Client: What kind of surface does the binder cover on this VRR-NUC domain-containing protein from Micromonosporaceae?
Target: MTARRRPEDDFQRKVLDLCKLLHLHTAHFRPAMTAAGRWITPVSGDGKGWPDLTIVGPGGVLFRELKSATGSHRPEQRQWAVWLAEAGQDVAVWKPRDWESGRIAAELDAIRRPAARMAVSGA
Starting nanobody: QVQLVESGGGLVRTGGSLRLSCAASGSVNSGWEWKWYRQAPGLQREWIATIHSGLRTTYASSVEGRFTGSRENEETVYLYLNNLEPEDTAVYYCEVDSIDSDDTYWGQGTQVTVSS

Modelled complex:
Amino acid sequence: MTARRRPEDDFQRKVLDLCKLLHLHTAHFRPAMTAAGRWITPVSGDGKGWPDLTIVGPGGVLFRELKSATGSHRPEQRQWAVWLAEAGQDVAVWKPRDWESGRIAAELDAIRRPAARMAVSGA
Amino acid sequence: QVQLVESGGGLVRTGGSLRLSCAASGSVNSGWEWKWYRQAPGLQREWIATIHSGLRTTYASSVEGRFTGSRENEETVYLYLNNLEPEDTAVYYCEVDSIDSDDTYWGQGTQVTVSS
């Protein structure tokens, strides 16, 4: 069983391809189909609603949700975003317009190089 | 419901500096993402900076090194415009996106005019 290819699938692919090109490490948390035909995200603990992407480079870590222009957040995704932001982490939502504007490329570029002059412990 | 008010625009000579502010009326929190855009006459609105949770600010290449964004508190952000050039002439807008509700809010803009 396969879903039709959609514009957000192209968006997601472009983002992941750029991360690879820039040699950034990514963890992409996607739903998986169980043998019973149910879609789940295979995480435990409080992991339900964790951001779609965790992106790591020498300059830092980004937590990013990938959304179409009309997509909605699940309550768990919203709660994790608030928790991460309150912990001082860089969490945000990326939409296709953010690819077009150059915002996504700029954010990825910002973590490609170490922030060696400033210690990362200074939050 | 959030309302945004930009201020600090004006007329300045080439090479000059300005500080723009954007203040929110209503409750915002550290999970909200603040962006600056500008729109010159006859052009599309251009993204220029994002002030992230966690104090990272990212910039469009057209302004990097000259503009600096910062968060004063959860309700106010600044954009420092340095070494201004005539092509920086535009209406500057702030936008906030609520990461926890999909809401997006825009200000009405503040005019920056850079004379040669």

Consultant: It covers two helical stretches and the strands and loops beside them. Small hydrophobic target residues such as A85 and V91 lie near charged ones, including D90, R97, R103 and E107. All structures here are predictions, and each effect on binding is read from their computed scores, not measured. Nanobody numbering simply follows the sequence.

Client: What does D100E, in the binder's CDR3, do?

Consultant: Predicted affinity is essentially unchanged. D100 rests against the target's R78 and V82, while the longer E100 keeps the charge but meets only V82. The starting design stays.

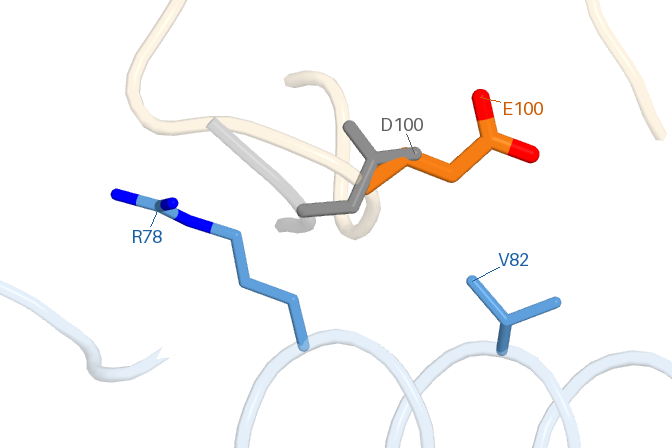
D100E beside the target's R78 and V82, with the old side chain gray, the new one orange and target residues blue. Throughout, dashed lines are the polar contacts of just the one model drawn; only those that persist from model to model count as bonds in the text.

Client: How about S53T, G54Y and Y59R together in CDR2?

Consultant: This variant scores below the start and cannot be placed reliably. Binder S53 originally touches the target's A85 and hydrogen-bonds to the backbone of Q89 and V91, while G54 and Y59 only graze the surface. Added bulk may crowd the loop, but no single replacement can be blamed.

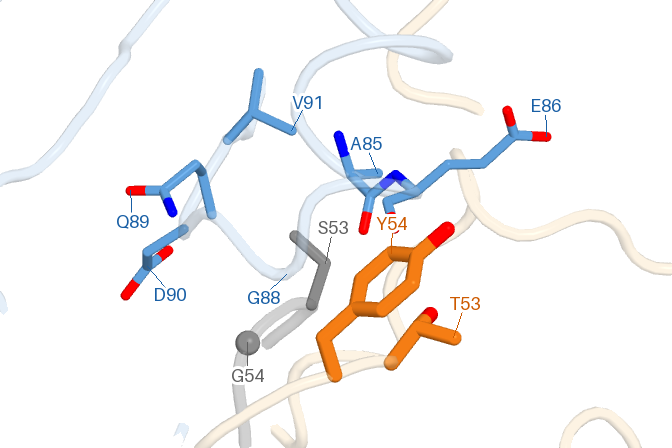
G54Y and S53T laid onto the earlier pose, near target residues A85, G88, Q89 and V91.

Client: And S30T in CDR1, with G54L and D100N?

Consultant: That is a large predicted loss, with no dependable binding geometry. S30 originally brushes the target's A85 and E86, and G54 its G88 and Q89. Leucine may not fit there, or removing D100's charge near target R78 may matter; this variant cannot separate the causes.

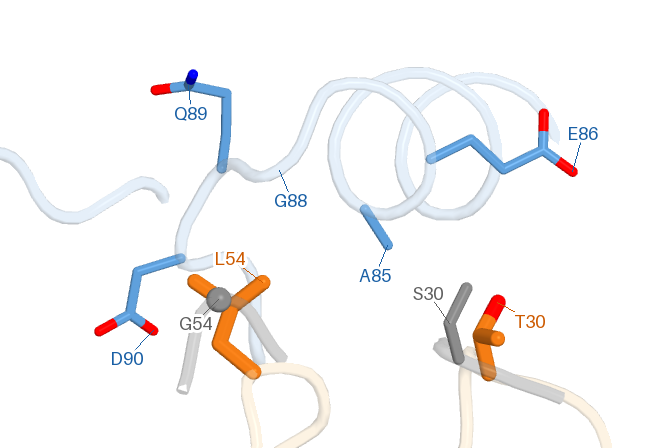
G54L and S30T with target residues A85, E86, G88, Q89 and D90.

Client: What comes of L55Y, T58K and Y59M in CDR2?

Consultant: The variant is far inferior by the score, and its placement is uncertain. Of the three original residues, only T58 makes a firm contact, with the target's E107. Lysine would complement that charge but may be too long, though all three replacements remain suspects.

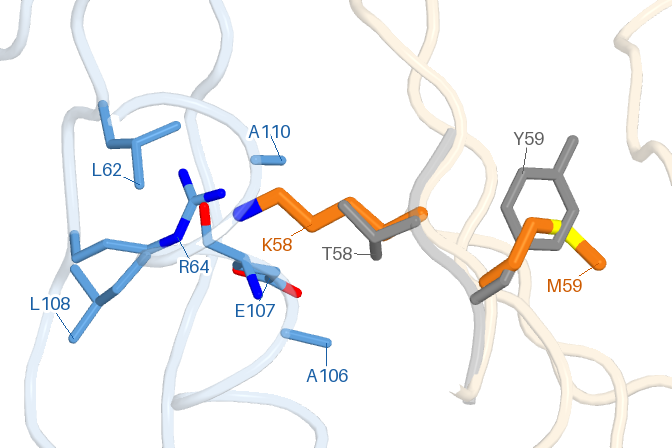
T58K and Y59M laid onto the earlier pose, near target residues R64, A106 and E107.

Client: What about E95D in CDR3?

Consultant: Predicted affinity is lower. Binder E95 forms a salt bridge with the target's R97, whereas the D95 variant has no trustworthy docking. Aspartate keeps the charge but is one carbon shorter, so reach probably matters.

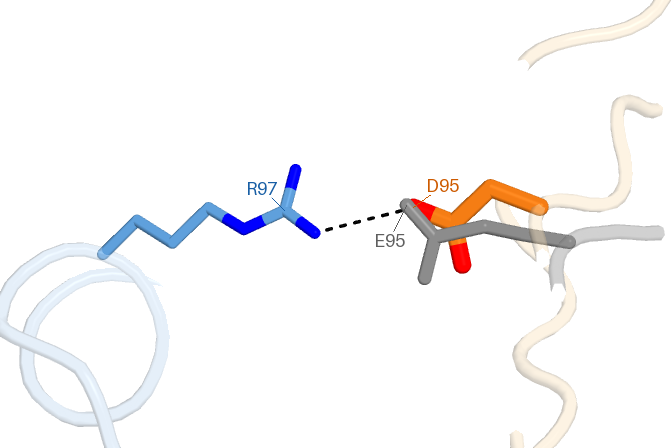
E95D with the target's R97.

Client: How does S53L alone fare?

Consultant: It scores above the start and becomes the best design so far. Leucine gives up serine's hydrogen bonds and lies against the target's V91, a suitable hydrophobic partner. The binder also shifts: its E33 hydrogen-bonds to target V93's backbone, W47 reaches target S101 and T50 meets R103, while H52 and I99 lose some packing. The benefit may come from this whole rearrangement.

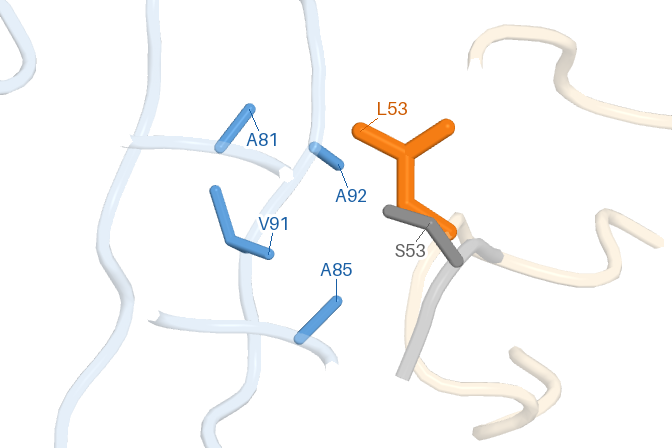
S53L with the old binder laid onto the new pose, beside target residues A81, A85, V91 and A92.

Client: On that design, what does G31L in CDR1 do?

Consultant: It brings a predicted loss. Glycine hardly reaches the target's R78, and leucine finds V82. However, binder H52 and T58 lose their hydrogen bonds to D90 and E107, and I99 leaves R78. The new hydrophobic contact apparently comes at the expense of the fit elsewhere.

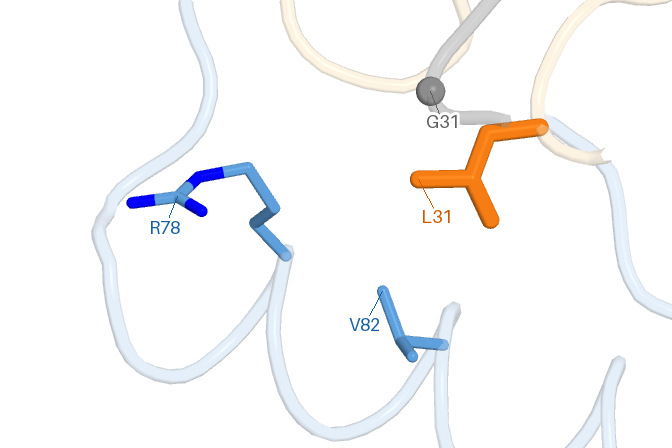
G31L with the target's R78 and V82.

Client: What about T57V and T58S in CDR2, with S98P in CDR3?

Consultant: Together they give a predicted gain, and all three carry forward. Position 57 has no lasting target contact either way, and S58 keeps threonine's hydrogen bond to target E107. Where S98 only skims the target's K67 and K95, P98 makes a backbone hydrogen bond to K95. Binder D102 also reaches A69, while E33 leaves A92. Proline may steady the loop, but the credit belongs to the set.

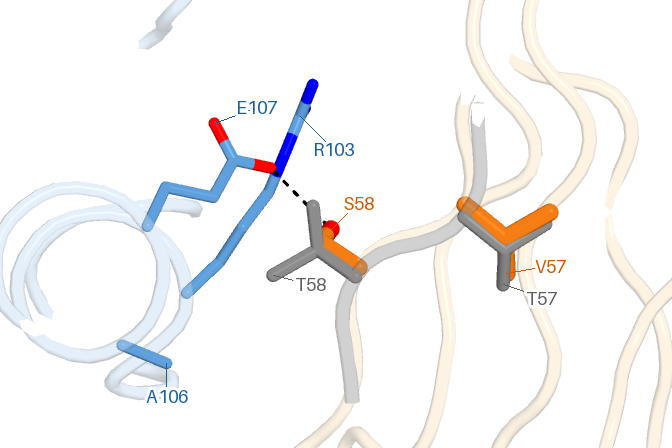
T58S and T57V near target residues R103, A106 and E107.

Client: And T50P, R56I and S58G in CDR2?

Consultant: Predicted affinity is much lower. T50's contact with the target's R103 fades with proline. I56 loses arginine's salt bridge to D90 and its hydrogen bond to G88's backbone, and G58 has no hydroxyl for E107. Stripping several polar groups from a charged surface plausibly explains this, though their shares are unknown.

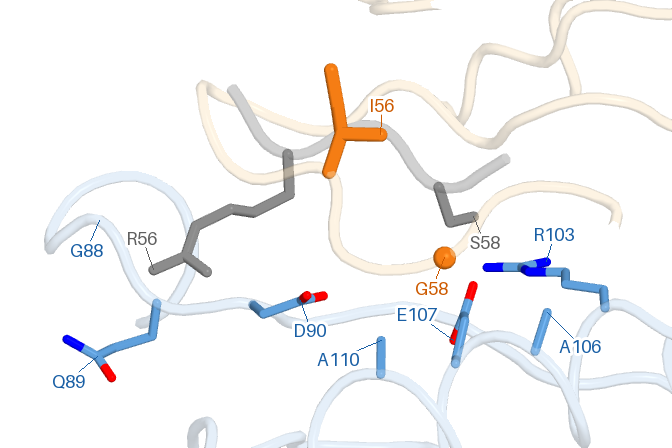
S58G and R56I with target residues including G88, D90 and E107.

Client: What happens with I99G in CDR3?

Consultant: It scores level with the best design so far, which stays. Isoleucine sits against the target's H73 and V93, while glycine only skirts them, and binder P98's hydrogen bond to K95 goes too. Those contacts seem to contribute little overall.

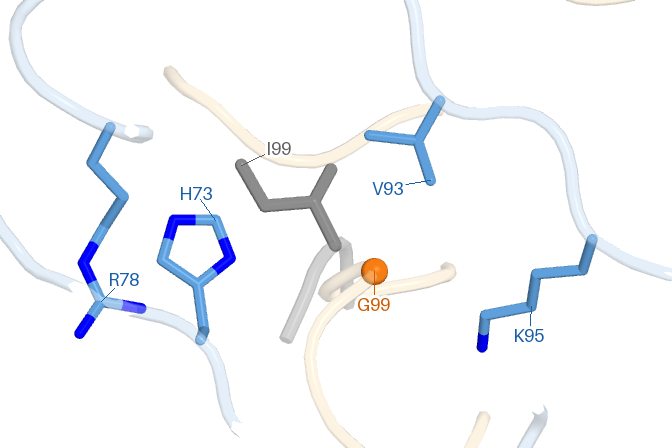
I99G with target residues H73, R78, V93 and K95.

Client: How does S58N compare?

Consultant: It scores far below the best design so far. Asparagine still touches the target's E107 but loses serine's hydrogen bond, and binder H52 and P98 lose theirs to D90 and K95. Since both serine and threonine can bond to E107, a short hydroxyl side chain appears to suit this spot.

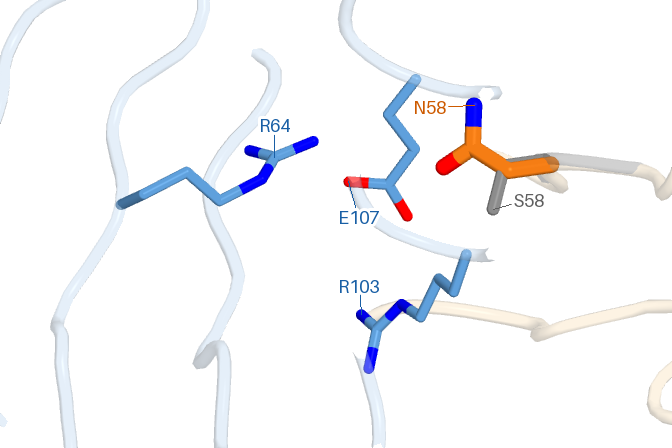
S58N with the target's R64, R103 and E107.

Client: What about I99V?

Consultant: This variant is superior by the score and becomes the best design so far. Valine keeps the hydrophobic contact with target V93 but leaves H73, and the hydrogen bonds from binder H52 to E107 and P98 to K95 disappear. The contacts do not explain the gain. Valine may simply fit better than either isoleucine or glycine.

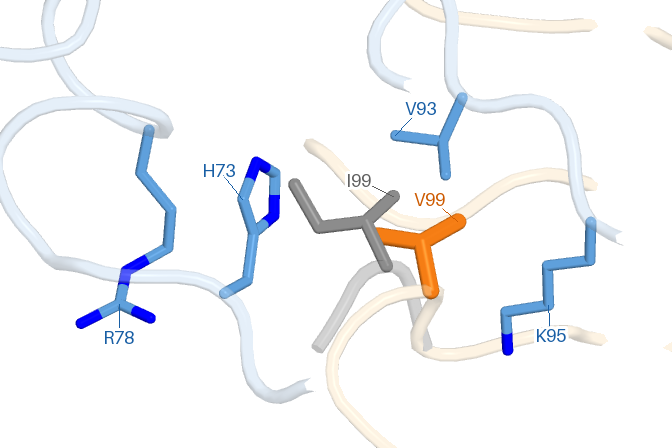
I99V with target residues H73, R78, V93 and K95.

Client: With valine in place, what does T50Q do?

Consultant: Predicted affinity is lower. Both side chains touch the target's R103. With glutamine, binder H52 gains hydrogen bonds to R103 and E107, but framework W47 loses contact with target S101 and G102. The longer side chain may unsettle the neighboring tryptophan.

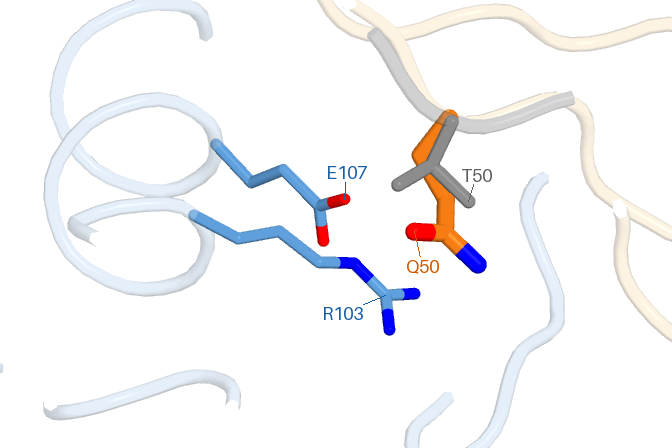
T50Q with the target's R103 and E107.

Client: And T104G in CDR3?

Consultant: There is no clear predicted change, so T104 stays. Threonine only brushes the target's R97 and glycine makes no regular contact, so there seems little to lose.

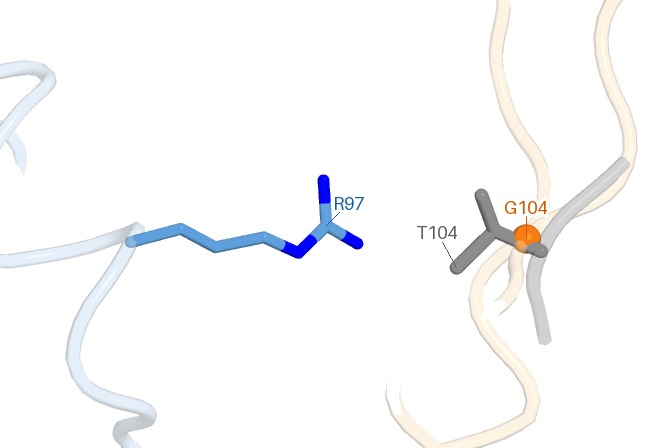
T104G with the target's R97.

Client: What about K35I, R56K and D97Y, one in each CDR?

Consultant: The combination is inferior by the score. I35 removes a positive charge near the target's R97 and R103, but also the salt bridge to target D98. K56 still touches D90 but lacks arginine's hydrogen bond to G88, and Y97 forfeits the salt bridge to K95. A few new contacts elsewhere apparently fail to compensate, though no replacement is isolated.

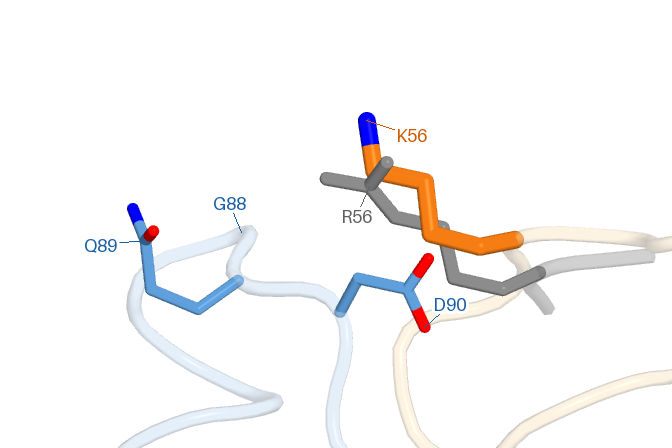
R56K with target residues G88, Q89 and D90.

Client: How does H52F in CDR2 turn out?

Consultant: Predicted affinity holds about steady, and H52 is retained. Histidine hydrogen-bonds to the target's D90 and touches A92; phenylalanine lies across D90, V91 and A92. Binder R56 gains a salt bridge to D90, while E33 loses its bond to V93. These trades seem to cancel.

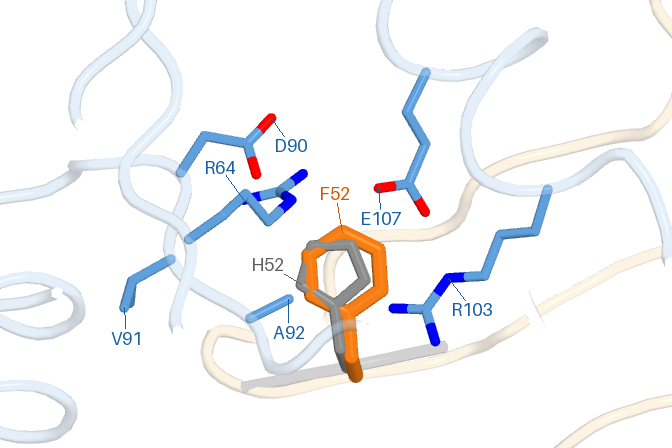
H52F with target residues including D90, V91 and A92.

Client: What does the binder's S101E, in CDR3, do?

Consultant: It scores about the same and is not kept. Both residues hydrogen-bond to the target's K95 through their backbone, which probably makes the side chain unimportant.

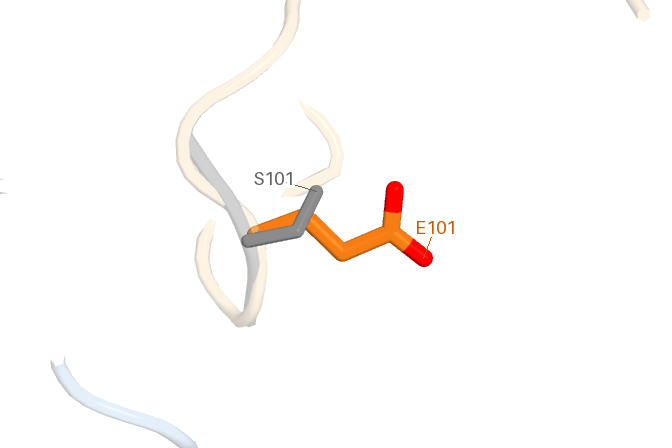
S101E, with no target residue close enough to be drawn.

Client: Which design is best overall?

Consultant: The one carrying S53L, T57V, T58S, S98P and I99V. It scores far above the start, and its interface is predicted with confidence.
Final nanobody: QVQLVESGGGLVRTGGSLRLSCAASGSVNSGWEWKWYRQAPGLQREWIATIHLGLRVSYASSVEGRFTGSRENEETVYLYLNNLEPEDTAVYYCEVDPVDSDDTYWGQGTQVTVSS

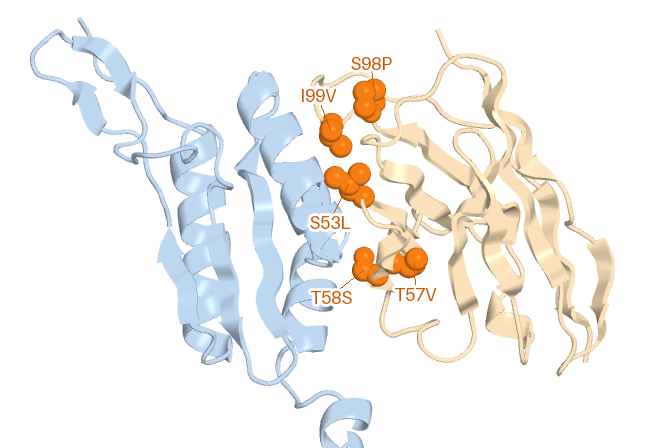
The whole final complex, with the target pale blue, the binder pale orange and side chains that differ from the start as orange spheres.

Client: So what does this target want from a binder?

Consultant: The predictions favor charged partners around a few well-fitted hydrophobic contacts. Binder E95 supplies a long acid for target R97, while E33, D97 and D100 pair with target R103, K95 and R78. Binder K35 and R56 face the target's D98 and D90, although these charge pairs are mostly not tested individually.

A small hydroxyl is favored at binder position 58, facing E107, and compact T50 beside W47, which covers target S101, G102, R103 and A106. Leucine suits position 53, where it ends up against A81 and A85, and valine suits 99, against V93. Position 52 accepts either ring tried, and binder positions 101 and 104 look tolerant.

The predictions argue against shortening E95, putting asparagine at 58, or adding bulk at 31 or 50. Large residues at 54 and removal of several polar contacts at once also look unfavorable, though that evidence comes only from combined replacements.